# Substitutions in a helical minibinder against ribosomal protein eL18

The starting design is an 82-residue minibinder that lays its first helix across strands and loops of the large ribosomal subunit protein eL18 from Picrophilus torridus. All structures and binding outcomes here are computed, and none has been tested by experiment.

Target sequence: MSVKVEKKTDSYLKDTIQKLLERSRESGSVFWRDIAIRLSSSRKNYATVNLGKLQRIASDDDIIVIPGYLLSSGVFNKKIKVSAFKISEKALKKLNDAGSEFVNLVDLASENPKGTNIKIIR

Starting design: SDAEFAAAPSRVANLWLHLADLQEDVREVRQASGGSPEGRAQRAAIRARFRATLAEARRIIRRYPERFRAELPQFYFFIMNQ

On binder helix 1, W16 rests against target T48, Y69 and L71, and L17 against target L71, K86 and S88. Binder N14 hydrogen-bonds to target K86, while the acidic D21, E24, D25 and E28 face the target's loop serines and its K90 and K94. Farther along the binder, L72, P73 and F75 meet target R43, K44 and Y69, respectively. Each variant makes one substitution in the incumbent, the best design so far.

## A6E

According to the model, A6E likely has no effect on binding. In helix 1, the alanine only grazes target D10, whereas the glutamate's backbone hydrogen-bonds to target S11. Binder R67 also gains bonds to target T9, but the starting design remains the incumbent.

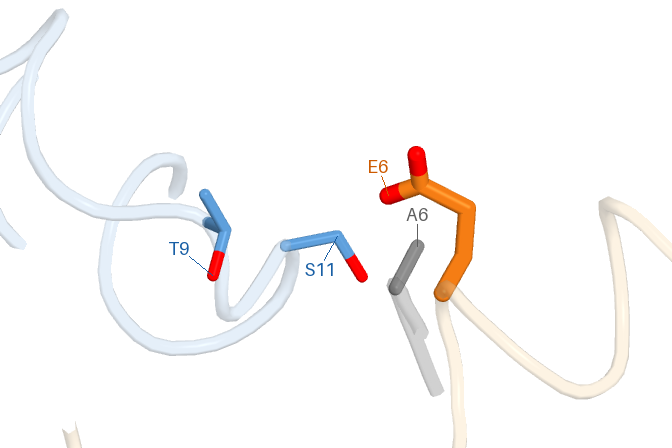
A6E near target T9 and S11, with the old side chain gray, the new one orange and target residues blue. Each close-up shows one of several predicted models, with close polar atoms joined by dashes; the description keeps to bonds found in a majority of the models.

## A13E

Placed in the incumbent, A13E appears favorable to predicted binding. This helix 1 alanine has no stable partner. Glutamate forms salt bridges with target R43 and K86 and a hydrogen bond with target Y69. Pairing with these basic residues presumably outweighs both the nearby negative charge of target D10 and the loss of binder L17's contact with target L71. A13E is carried forward.

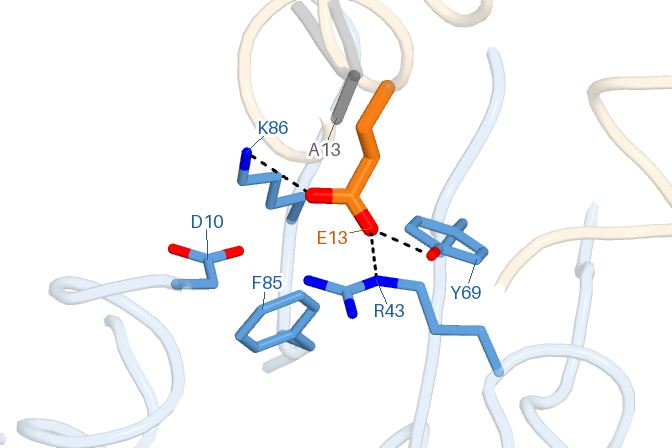
A13E among target D10, R43, Y69, F85 and K86.

## Q74Y

For Q74Y, the model reports slightly impaired binding. In helix 4, glutamine hydrogen-bonds to the backbone of target R43 and touches K44; tyrosine lies against both without that bond. Binder W16 also loses target L71, and binder D21 its bonds to the target backbone at E89 and K90. New contacts elsewhere on helix 1 apparently do not compensate, and glutamine stays.

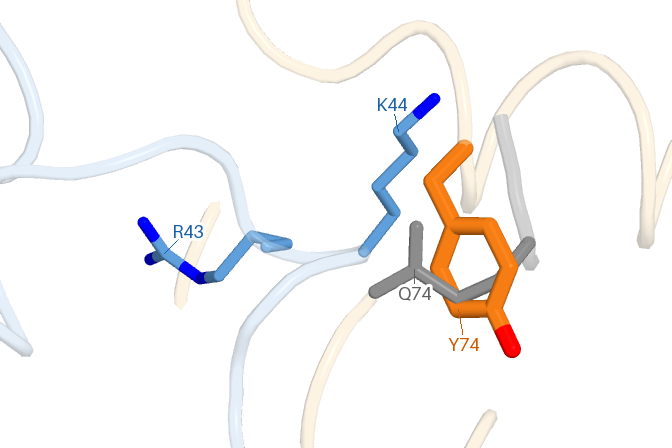
Q74Y beside target R43 and K44.

## E24Y

Against the incumbent, E24Y is computed to be about equivalent. The helix 1 glutamate hydrogen-bonds to target S73 and the G74 backbone and pairs with target K94. Tyrosine instead bonds to target N50 and lies against N50 and S73, perhaps an even trade. Binder W16 and D21 lose the same contacts as with Q74Y, so those losses alone need not be costly. The incumbent stands.

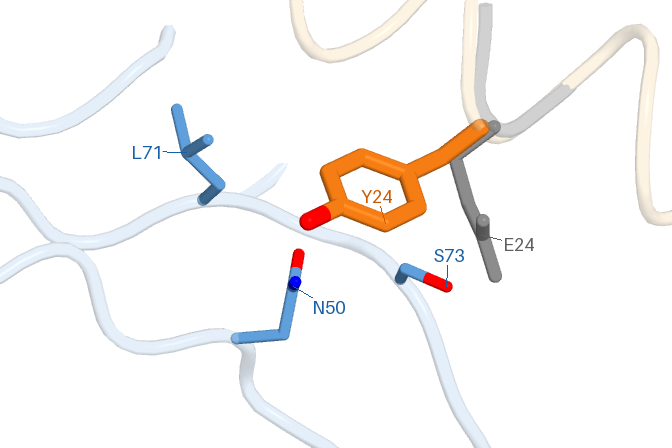
E24Y with target N50, L71 and S73, the old binder superimposed on the new pose.

## P9V

With P9V, predicted affinity rises slightly. Proline makes no lasting contact, whereas valine settles against target R43. The backbone of binder E71 gains a hydrogen bond to target S42, though binder S10 loses one to target K86. The gain may come from the added packing, or from restoring a backbone NH to helix 1. P9V joins A13E in the incumbent.

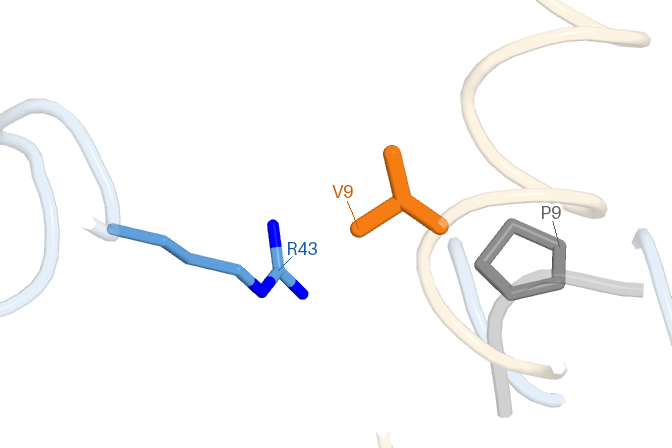
P9V beside target R43.

## A6E alongside P9V and A13E

The sequence containing A6E in this new background is expected to bind about as tightly as the incumbent. Where alanine skims target T9 and D10, glutamate contacts T9 and forms a salt bridge with target R43. That arginine already has a partner in binder E13, which may limit the benefit, and binder E71 loses its backbone bond to target S42. Alanine is retained.

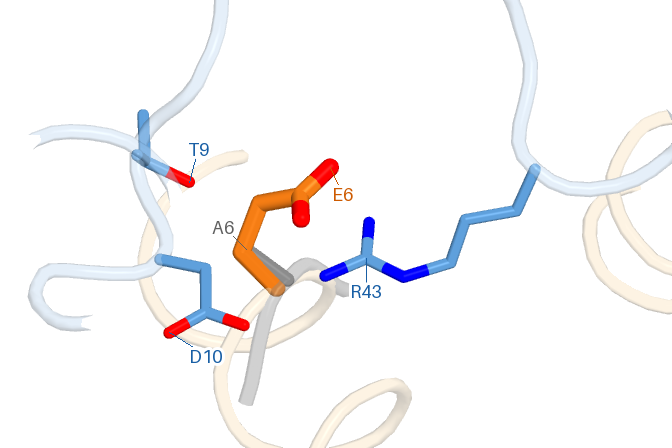
A6E with target T9, D10 and R43.

## H18K

The model suggests that H18K leaves binding unchanged. Histidine at this helix 1 position has no consistent contact, and lysine only brushes target E89, probably too loosely for their opposite charges to matter. The substitution is not kept.

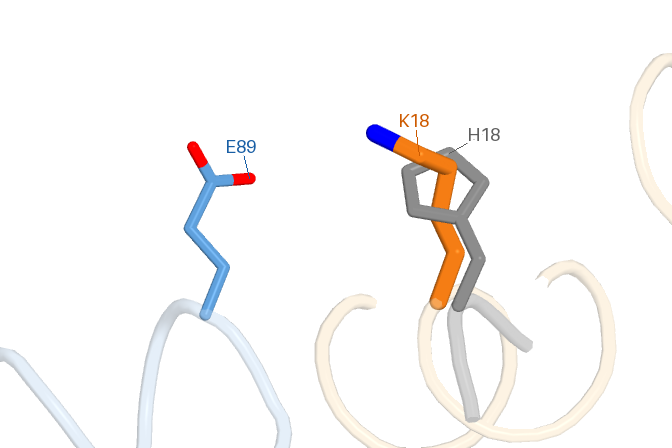
H18K near target E89.

## Q74E

In the incumbent, Q74E seems unfavorable to modelled binding. Glutamate gives up glutamine's bond to the backbone of target R43, bonding instead to target S42 and the K44 backbone. The pose shifts, and despite some new contacts, binder V9, N14 and W16 lose their links to target R43, K86 and T48, respectively. Unlike an amide, a carboxylate cannot donate a hydrogen bond, and satisfying it may pull the binder out of register. Glutamine again stays.

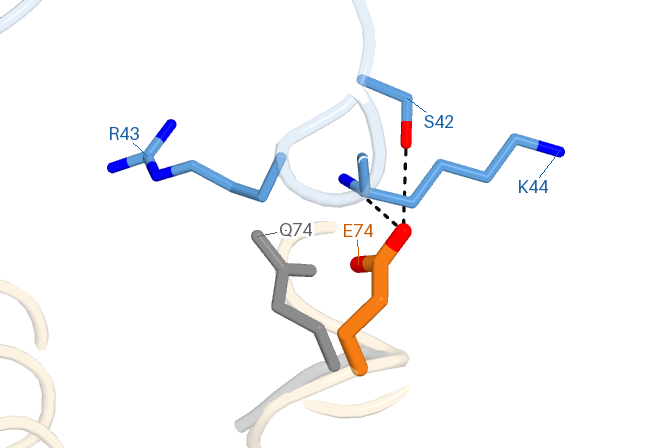
Q74E with target S42, R43 and K44, the old binder superimposed on the new pose.

## R27E

The model's output for R27E is essentially unaltered binding. The helix 1 arginine hardly reaches target S73, and glutamate finds no stable partner. The position seems too peripheral for even a charge reversal to register, and the incumbent is unchanged.

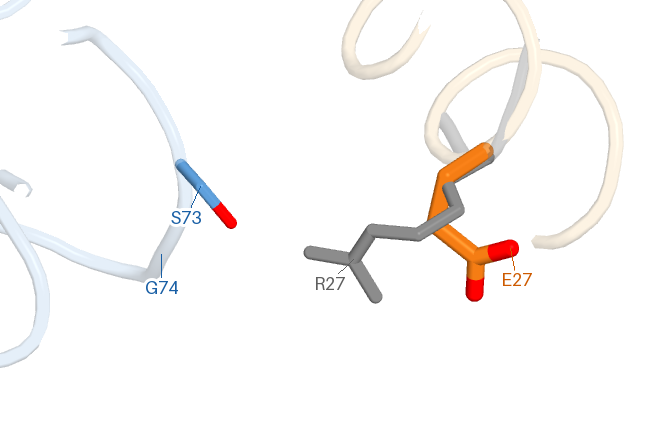
R27E near target S73 and G74.

## A7R

Compared with the incumbent, A7R is predicted to be level. Alanine, early in helix 1, has no regular contact, while arginine lies along target K7 and K8 and hydrogen-bonds to their backbone. Contacts so near the target's N-terminus may be worth little, and A7R is set aside.

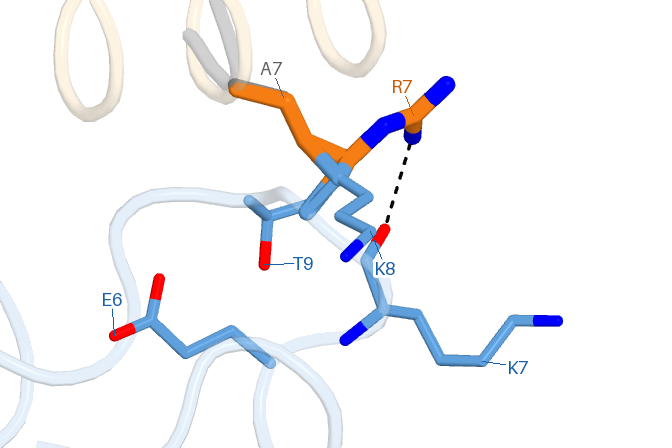
A7R along target E6, K7, K8 and T9.

## S10N

With S10N, computed affinity stays about where it was. The helix 1 serine touches target T9, whereas asparagine hydrogen-bonds to target K86. Binder E13 and N14 already engage that lysine, so another partner may be redundant. Serine remains.

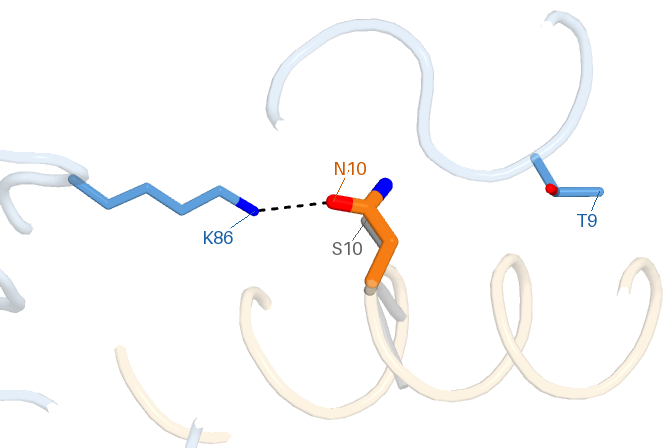
S10N with target T9 and K86.

## A6R

The variant carrying A6R is predicted to bind with much the same tightness. Alanine's faint contact with target T9 and D10 gives way to a positive charge near target K14. Any repulsion appears tolerable at this end of helix 1, but the substitution is not adopted.

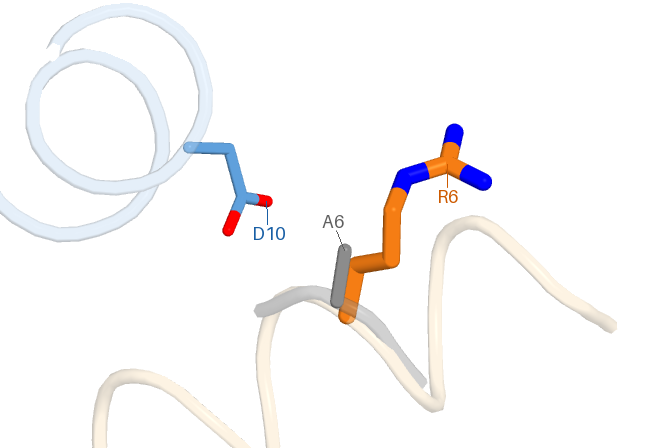
A6R near target D10.

## A7K

Judging by the model, A7K likely does not affect binding. Lysine forms a salt bridge with target E6 where alanine has no steady partner. As with arginine here, reaching the target's N-terminal stretch seems to add little, and the incumbent holds.

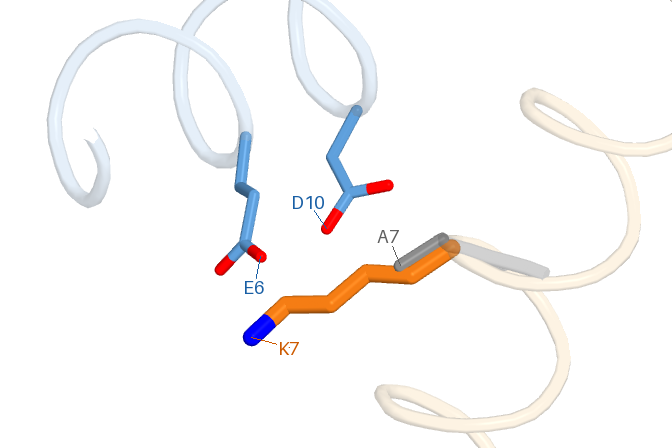
A7K with target E6 and D10.

## R27Y

R27Y appears inconsequential for the incumbent's predicted binding. Arginine's marginal contact with target S73 disappears, and the aromatic ring finds nothing stable to rest on. This agrees with R27E in suggesting a peripheral position, and arginine is kept.

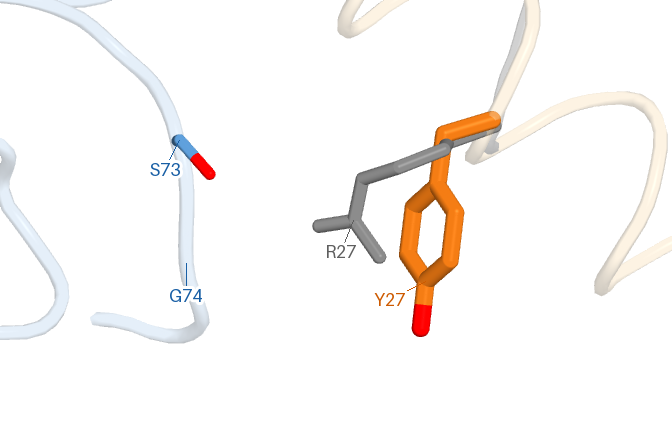
R27Y near target S73 and G74.

## F75I

For F75I, the model returns improved binding. Both side chains sit against target Y69 from helix 4, so that contact alone does not explain the result. Binder E71 gains packing and a side-chain hydrogen bond with target S42, and binder L17 trades target Y69 for L71. The smaller, branched residue may let its neighbors seat better. Binder Q74 loses its bond to the target R43 backbone, which therefore seems dispensable here. F75I is carried forward.

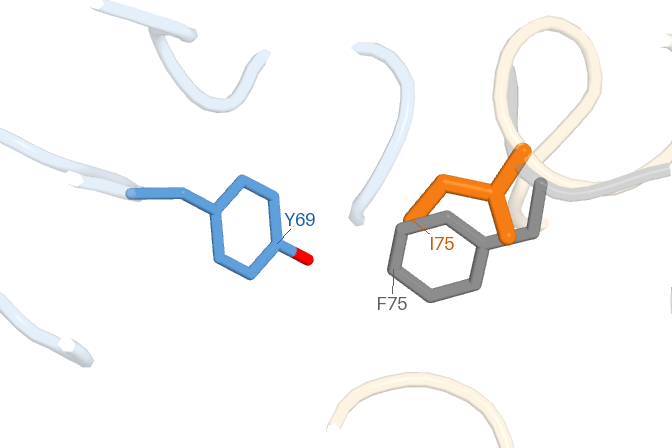
F75I against target Y69.

## E71A

Set against the updated incumbent, E71A is computed to be roughly equivalent. In helix 3, alanine loses glutamate's side-chain contacts with target S42 and R43 but preserves the backbone hydrogen bonds to target S42 and K44. Those main-chain bonds may be what matters at this position. Binder V9 also loses contact with target R43, and glutamate is retained.

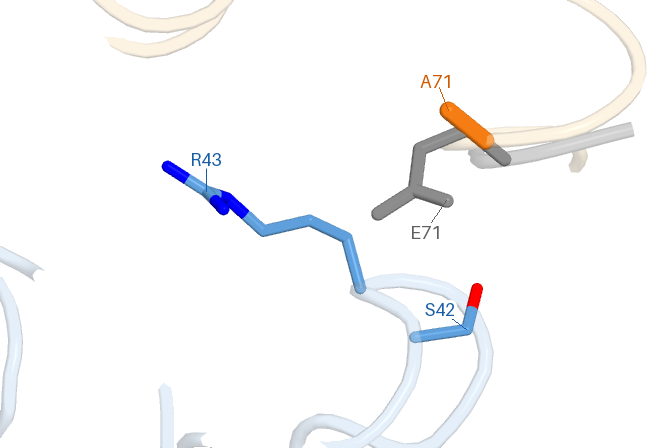
E71A beside target S42 and R43.

## P9V, A13E and F75I together

The best design overall carries these three substitutions. It ranks far above the start in predicted binding, and its interface is modelled with confidence.

Final design: SDAEFAAAVSRVENLWLHLADLQEDVREVRQASGGSPEGRAQRAAIRARFRATLAEARRIIRRYPERFRAELPQIYFFIMNQ

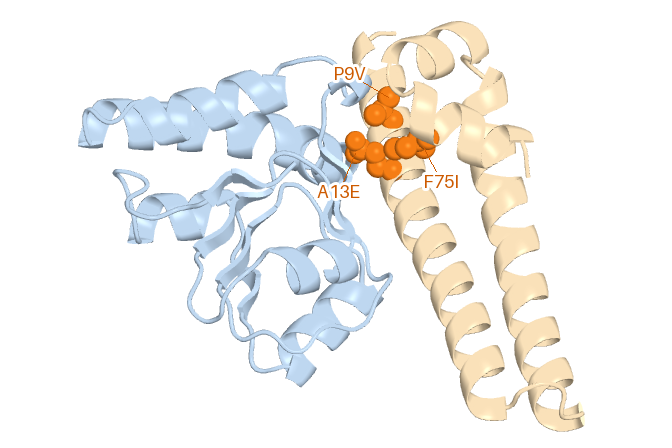
The final complex, with the target pale blue, the binder pale orange and the side chains changed by P9V, A13E and F75I as orange spheres.

The predictions favor a binder that combines a hydrophobic center with acidic side chains aimed at the target's basic residues. Binder W16, L17 and I75 cover the patch around target Y69 and L71, with isoleucine preferred to phenylalanine at 75. Glutamate at binder position 13 links target R43, Y69 and K86, and valine at 9 offers a slight further gain. Binder N14, D21, E24, D25 and E28 supply the remaining polar network toward target K86, the loop serines, K90 and K94, although only position 24 is varied among them and it tolerates tyrosine.

At the target's S42 to K44 segment, the models suggest keeping the backbone bonds of binder position 71 and avoiding glutamate or, less strongly, tyrosine in place of Q74. The substitutions examined at binder positions 6, 7, 10, 18 and 27 bring no predicted advantage, even when they add a hydrogen bond or salt bridge.